# Side-chain substitutions in a minibinder for a Cellulomonadaceae ferredoxin

Target ferredoxin: MKKHGTTSRLRIDAAACDGIGVCAHLASEVLELDRWGFPIITVRDLSRGELSAATRAVRACPRKALWIETSEVPSVVQRAPGVTTPS

Starting minibinder, 91 residues: MSEEDREEVRALLELLKANRKIIKSKEFRRKLRKMLGGASDDEVEMVLSNHSRKIKDMMDFAKTVKSASELAELRNAAAMHAAFIAKAAAQ

Modelled complex:
């Protein structure tokens, strides 16, 4: 069975954010705060564990300023001839 | 910092000054209540007070920016705050 790859990223609506900072407390794996409490997203593509953390932040944001954007990226089964994959 | 960076700091400071005047107005307070979906007076005041403190702090910080890293942080925070102002003002 062939699977399409997906890429998930944490996004922010600047106009909705009050800079309260609860998101970074709950999801320090993927967020930092600037000196005014506005989030800085530190991870581009969310791993499985980072996705869980980001989801906690999305659910907890009092202004609903965060969301997770998922993009479908086709799984590439392309292998260059002559390339070995040691493991 | 480059001269371009100093010009940007001056521009950011002017933007912050203009936005501070907007955020202090009664008209903005009414629009913010509308944006927040008829939130209580206490919630509106909390949001307004929070953003008022941030913009004052950003203005004070702007006067002391010395590095590209500090400028980048100020630029991003000012943009976040400006987006808030614009959305509320459009109500």
């Amino acid at each position: 069975m062939k699977k399409h790859g997906t890429t998930s990223r944490l996004r922010i609506d600047a106009a909705a954010c009050d800079g309260i900072g609860v998101c970074a407390h709950l999801a320090s794996e993927v967020l930092e705060l600037d000196r005014w409490g506005f989030p800085i997203i530190t991870v581009r593509d969310l791993s499985r564990g980072e996705l869980s953390a980001a989801t906690r932040a999305v659910r907890a944001c009092p202004r609903k300023a965060l969301w997770i954007e998922t993009s479908e990226v086709p799984s590439v089964v392309q292998r260059a001839p002559g390339v070995t994959t040691p493991s | 910092m480059s001269e371009e960076d100093r010009e940007e700091v001056r521009a950011l400071l002017e933007l912050l000054k203009a936005n501070r005047k907007i955020i202090k107005s009664k008209e903005f307070r009414r629009k913010l209540r509308k944006m927040l979906g008829g939130a209580s007076d206490d919630e509106v005041e909390m949001v307004l007070s929070n953003h008022s403190r941030k913009i004052k702090d950003m203005m004070d910080f702007a006067k002391t920016v010395k590095s590209a890293s500090e400028l980048a942080e100020l630029r991003n925070a000012a943009a976040m705050h400006a987006a808030f102002i614009a959305k509320a003002a459009a109500q």

The site is built largely from target loops. It offers aromatic surface at W36 and F38, a small nonpolar patch around A14 and A15, accessible backbone near G19, and charges at D18, R35 and R63. The starting binder faces it with helices 3 and 4.

All structures and binding outcomes here come from computation, not from experiment. Each mutant is made from, and compared with, the best design so far, called the incumbent.

## H51->N

Problem: Binder H51, on helix 3, rests against target D18 and hydrogen-bonds to it. What happens with asparagine in its place?

Solution: The mutant is a poorer predicted binder, and its position on the target is uncertain. Asparagine can also donate hydrogen bonds, but may be too short to meet D18 as histidine does.

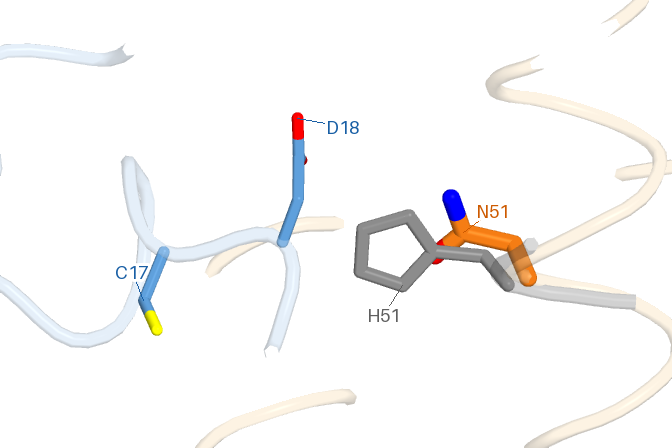
H51->N overlaid on the earlier pose near target C17 and D18, with the old side chain gray, the new one orange and target residues blue. Throughout, dashed lines are the polar contacts of just the one model drawn; the description keeps to bonds found in a majority of the models.

## M58->W

Problem: Binder M58, on helix 3, lies against target W36. How does tryptophan fare here?

Solution: The modelled interaction gets much weaker. No reliable binding arrangement emerges, perhaps because a rigid indole fits badly in space suited to flexible methionine.

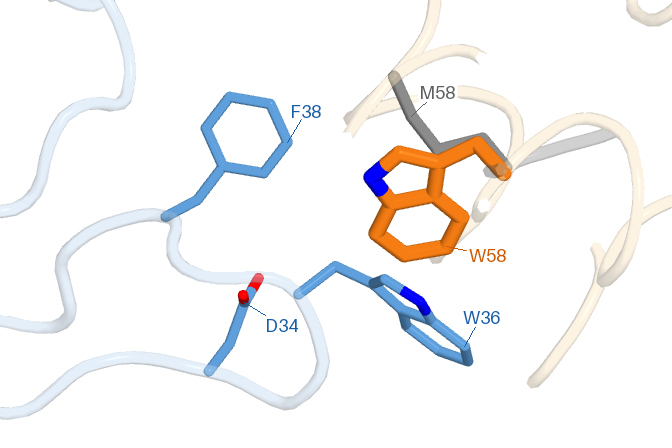
M58->W with target D34, W36 and F38.

## M80->L

Problem: On helix 4, binder M80 touches target I12, A14, C17 and F38. What does leucine do?

Solution: It is expected to reduce affinity, so the starting design remains the incumbent. The mutant cannot be placed with confidence. Leucine is hydrophobic too, but may lack the reach to span this patch.

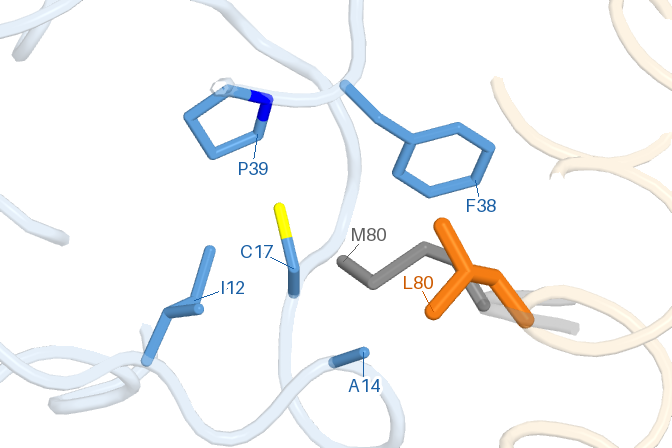
M80->L among target I12, A14, C17, F38 and P39.

## N76->R

Problem: Binder N76, on helix 4, has no consistent contact with the target. What follows when it becomes arginine?

Solution: This mutant is a better predicted binder and becomes the incumbent. R76 forms a salt bridge with target D34, hydrogen-bonds to the P39 backbone and leans on I40. Its length and guanidinium group probably engage partners beyond asparagine's reach, outweighing the packing lost between binder H51 and target D18, and between binder M80 and target C17.

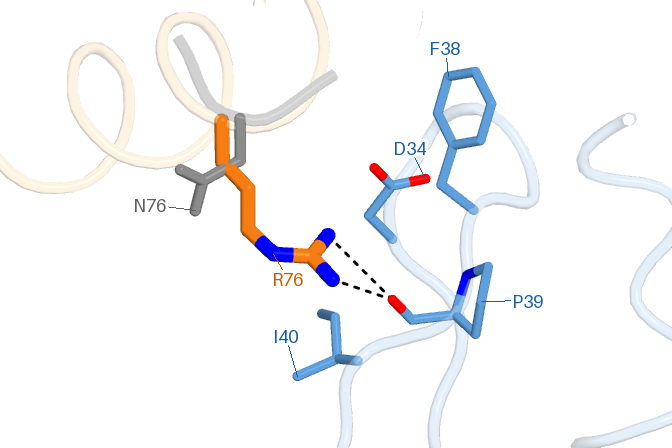
N76->R with target D34, F38, P39 and I40.

## K54->H

Problem: Binder K54, on helix 3, hydrogen-bonds to the backbone of target G19 and W36 while lying against G19 and F38. How does histidine compare?

Solution: A large drop in affinity is predicted, with no dependable picture of the complex. Shorter and mostly neutral, histidine probably cannot bridge two backbone carbonyls as lysine's ammonium group can.

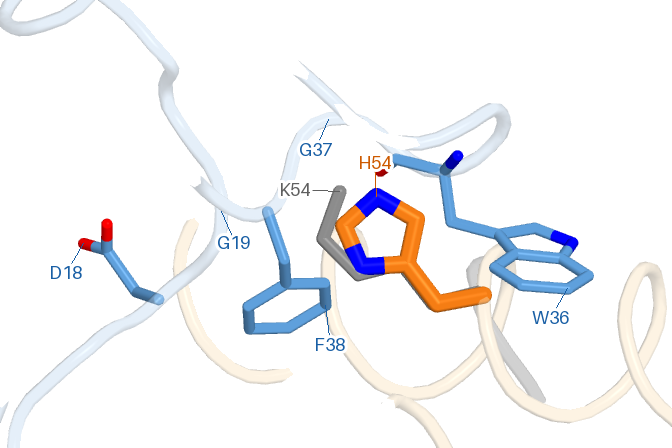
K54->H near target D18, G19, W36 and F38.

## K21->E

Problem: Binder K21, on helix 1, makes no lasting target contact. What does reversing its charge do?

Solution: Predicted affinity hardly moves, and the incumbent stays. E21 also finds no partner, which probably explains the indifference. Elsewhere, binder F84 gains contact with target A15, without evident benefit.

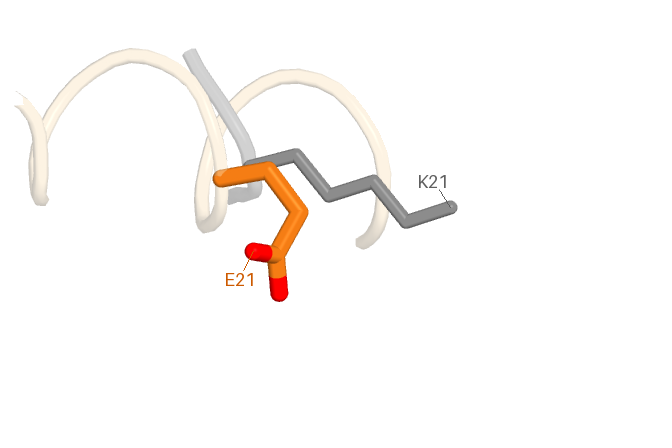
K21->E, with no target residue close enough to draw.

## E43->R

Problem: Binder E43, on helix 3, forms a salt bridge with target R63. What is the effect of arginine here?

Solution: The modelled interaction gets weaker. R43 puts a positive charge close to R63, so the likely cause is an attraction exchanged for a repulsion.

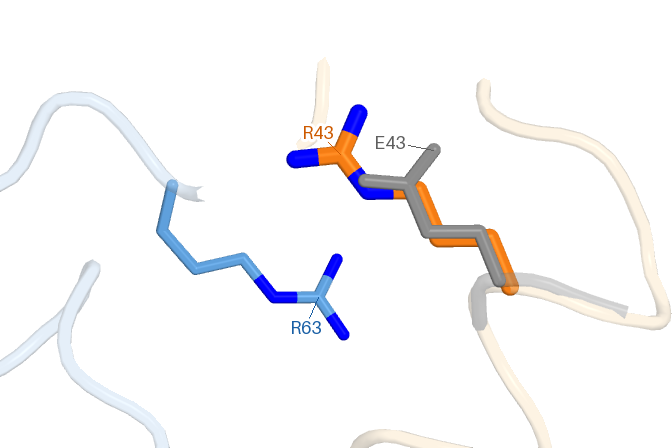
E43->R beside target R63, with the earlier binder overlaid on the new pose.

## M58->W alongside R76

Problem: Binder M58 still touches target W36. How does tryptophan fare now that the incumbent carries R76?

Solution: Again the mutant is a far poorer predicted binder. W58 contacts target W36 and F38, but binder V47, L74 and A77 lose their contacts with target D18, W36 and F38, respectively. The bulky ring seems to make room for itself at its neighbours' expense.

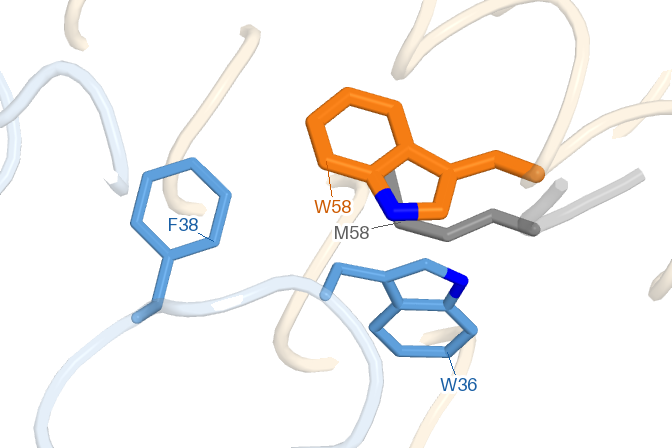
M58->W with target W36 and F38.

## R20->E

Problem: Binder R20, on helix 1, has no regular partner on the target. What happens when it becomes glutamate?

Solution: The modelled interaction is about as strong as before, and the substitution is not kept. E20 does not engage the target either, suggesting that charge matters little on this part of the binder.

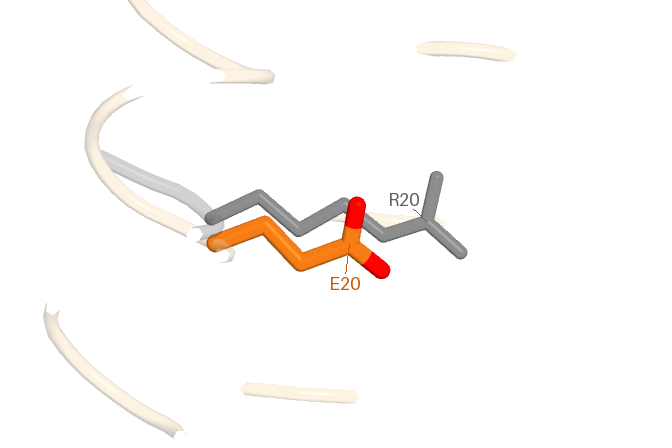
R20->E, with no target residue near enough to show.

## R76->K

Problem: Binder R76 engages target D34, the P39 backbone and I40. What does lysine, another long cation, do?

Solution: It is expected to reduce affinity sharply, and the bound arrangement becomes uncertain. Positive charge alone appears insufficient. Arginine's flat guanidinium spreads several hydrogen-bond donors over a wider span, which may let it serve D34 and P39 together.

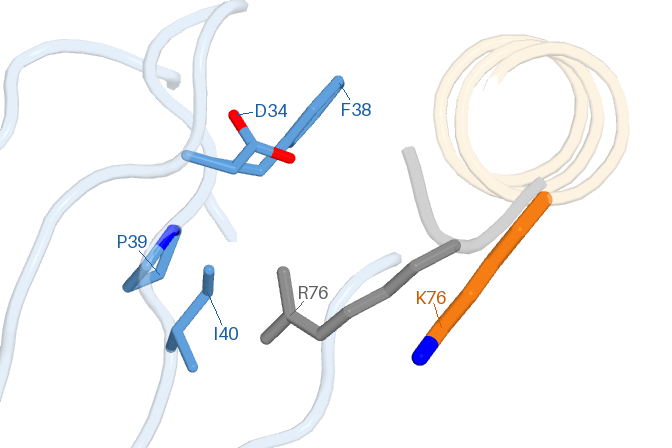
R76->K with target D34, F38, P39 and I40.

## F61->W

Problem: Binder F61, on helix 3, sits against target R35 and W36. How does the larger tryptophan compare?

Solution: The two are comparable predicted binders, so F61 stays. W61 touches the same pair, though binder E73 loses contact with target W36. The position seems to have room for either ring, with no reward for extra size.

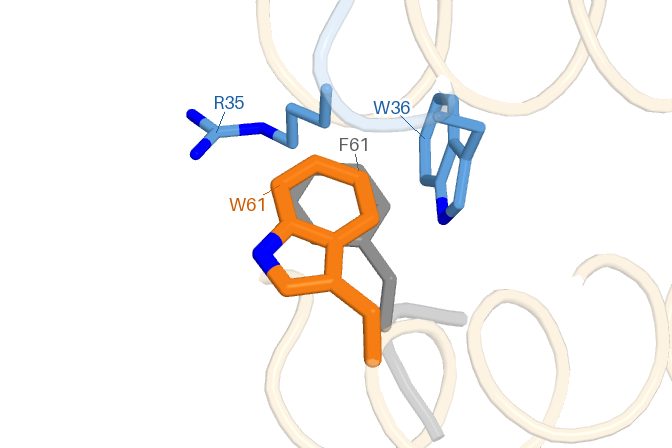
F61->W beside target R35 and W36.

## F61->P

Problem: What if binder F61, with its contacts to target R35 and W36, becomes proline?

Solution: The modelled interaction becomes far weaker, and no trustworthy placement is found. Proline removes the aromatic surface and lacks the backbone NH that a helix uses, so lost packing and a distorted helix 3 may both contribute.

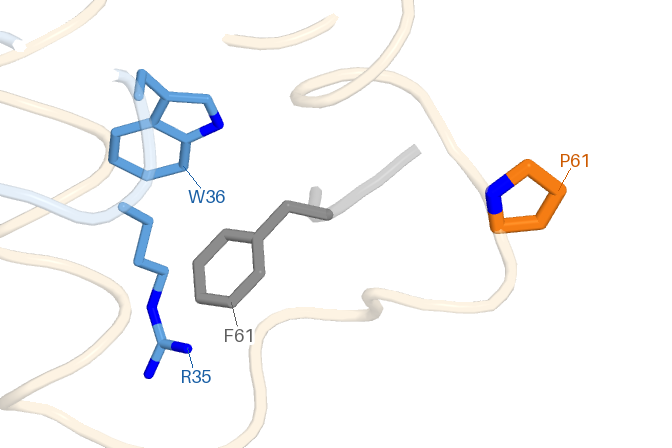
F61->P overlaid on the earlier pose near target R35 and W36.

## M58->L

Problem: Binder M58 rests on target W36. What happens with leucine, which is similar in size?

Solution: Leucine makes a much poorer predicted binder. L58 still touches target W36, but binder L74 no longer does, while binder M80 regains target C17. Both leucine and tryptophan disturb L74, which suggests that methionine's slim, unbranched chain lets several side chains share W36.

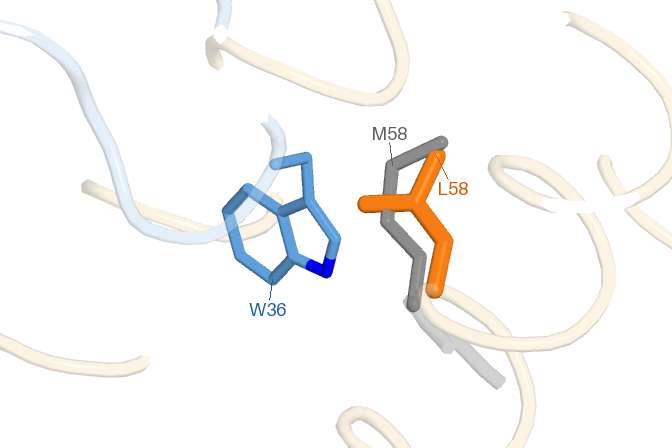
M58->L beside target W36.

## D57->M

Problem: Binder D57, on helix 3, only grazes target W36. What does methionine do here?

Solution: Expected affinity is essentially unchanged, and the incumbent keeps D57. M57 settles against target W36, while binder M80 and F84 pick up target C17 and A15, respectively. The added contacts do not explain the flat result.

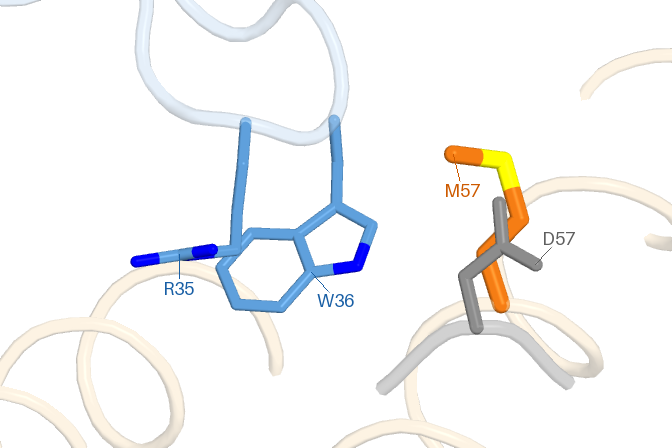
D57->M near target R35 and W36.

## M80->Y

Problem: In the incumbent, binder M80 touches target A14 and F38. How does tyrosine fare?

Solution: The modelled interaction gets stronger, and Y80 joins R76 in the incumbent. Tyrosine covers target I12, A14, C17, F38 and P39 and hydrogen-bonds to the P39 backbone. Binder H81 also gains target F38, while binder E73 loses target W36. A long ring with a polar tip probably fills this patch more completely than methionine or leucine can.

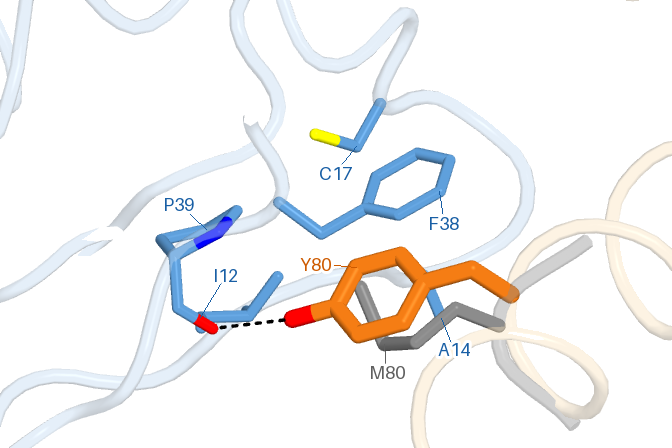
M80->Y among target I12, A14, C17, F38 and P39.

## R76->Q

Problem: Binder R76 retains its salt bridge to target D34, its hydrogen bond to P39 and its contact with I40. What follows with glutamine?

Solution: The result is a poorer predicted binder. Q76 merely brushes P39 and I40, and binder H81 loses target F38. Since asparagine and lysine also trail arginine, this position appears to need reach, charge and multiple donors together.

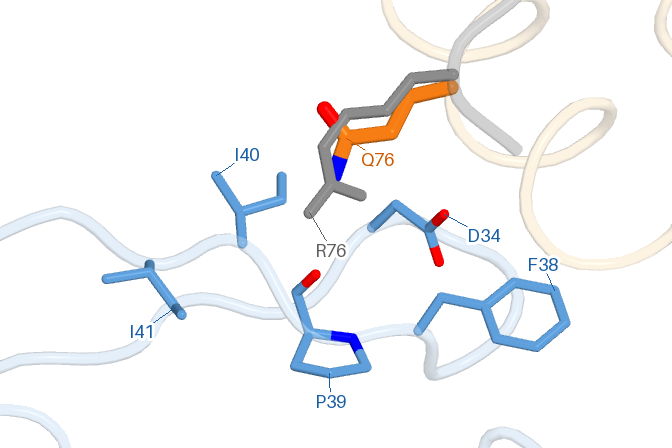
R76->Q with target D34, F38, P39 and I40.

## K54->A

Problem: Binder K54 links the backbone of target G19 and W36 and touches F38. What does alanine do?

Solution: It is expected to reduce affinity greatly. A54 still touches F38, but both hydrogen bonds disappear. Binder L36 and L74 lose target R63 and W36, and binder H51 shifts its hydrogen bond from target D18 to the C17 backbone. New packing of binder M35 and N50 against target A15 and D18 does not compensate. As with histidine, the likely cause is the loss of lysine's backbone anchor.

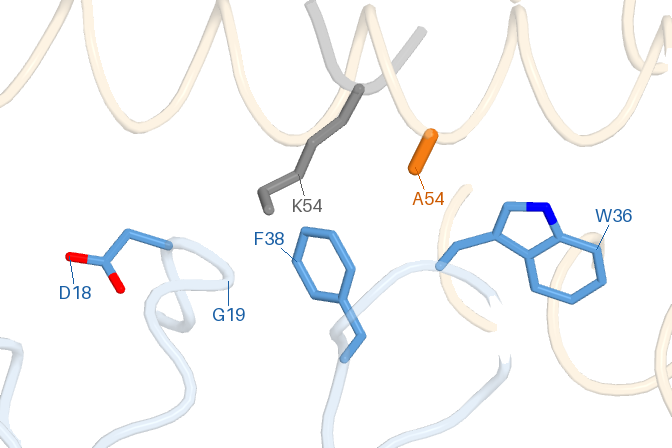
K54->A near target D18, G19, W36 and F38.

## N50->D

Problem: Binder N50, on helix 3, hydrogen-bonds to the backbone of target D18. How does the similarly shaped aspartate compare?

Solution: The modelled interaction weakens greatly. D50 holds no stable contact, the hydrogen bond from binder H51 to target D18 goes, and binder L36 and K54 lose packing against target R63 and G19. Aspartate lacks the amide donor that a backbone carbonyl needs, and its charge probably repels D18.

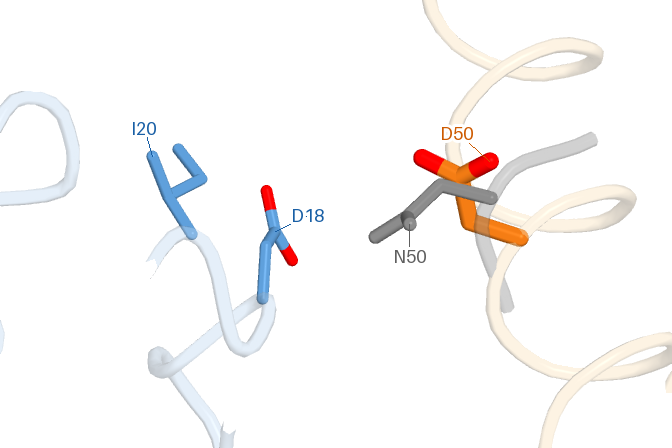
N50->D near target D18 and I20.

## H81->L

Problem: Binder H81, on helix 4, lies against target F38. What happens with leucine?

Solution: The substitution is expected to enhance affinity, and this mutant becomes the incumbent. L81 keeps the contact with target F38, which binder M58 now also reaches, although binder H51 loses its hydrogen bond to target D18. Nonpolar leucine probably suits the phenyl ring better than histidine, whose polar atoms are costly to bury.

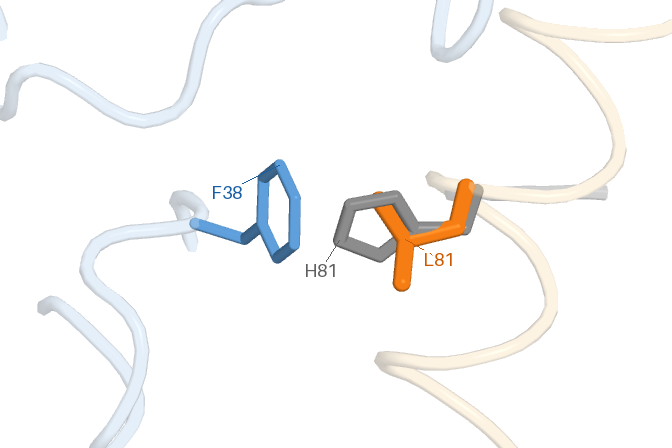
H81->L beside target F38.

## What this target wants from a binder

The best design overall carries N76->R, M80->Y and H81->L: MSEEDREEVRALLELLKANRKIIKSKEFRRKLRKMLGGASDDEVEMVLSNHSRKIKDMMDFAKTVKSASELAELRRAAAYLAAFIAKAAAQ

It is a far better predicted binder than the starting design, and its interface is modelled with confidence.

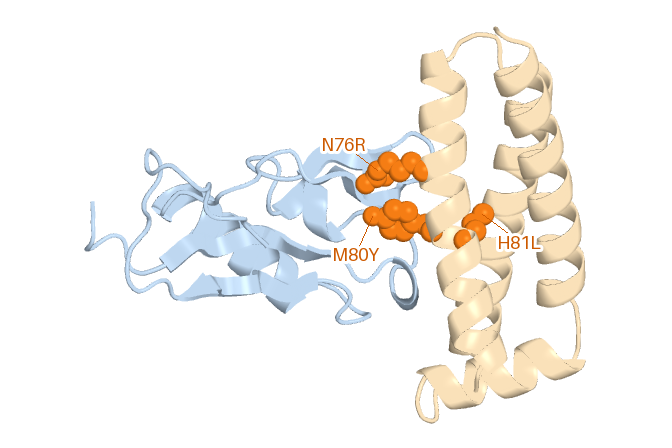
The whole final complex, with the target pale blue, the binder pale orange and the side chains that differ from the start as orange spheres.

The predictions favor a closely fitted nonpolar core around target W36 and F38. On the binder, this means flexible methionine at 58, an aromatic ring at 61 and leucine at 81, supported by L74 and A77. At 80 they favor tyrosine, which spans target I12, A14, C17 and F38 and bonds to the P39 backbone.

Around that core, they favor specific hydrogen-bond donors on the binder: asparagine at 50 for the target's D18 backbone, lysine at 54 for its G19 and W36 backbone, and arginine at 76 for its D34 and P39. Histidine is preferred to asparagine at binder position 51. Binder E43, E73 and K87 pair with the opposite charges of target R63, R35 and D13, though only the first pairing is tested by substitution.

The predictions disfavor bulk or branching at binder position 58, proline at 61, leucine at 80, shorter side chains at 54 and 76, and like charges facing target D18 or R63. Even conservative exchanges, such as arginine to lysine, can be costly. Charge reversals at binder positions 20 and 21, and extra packing at 57, make little predicted difference.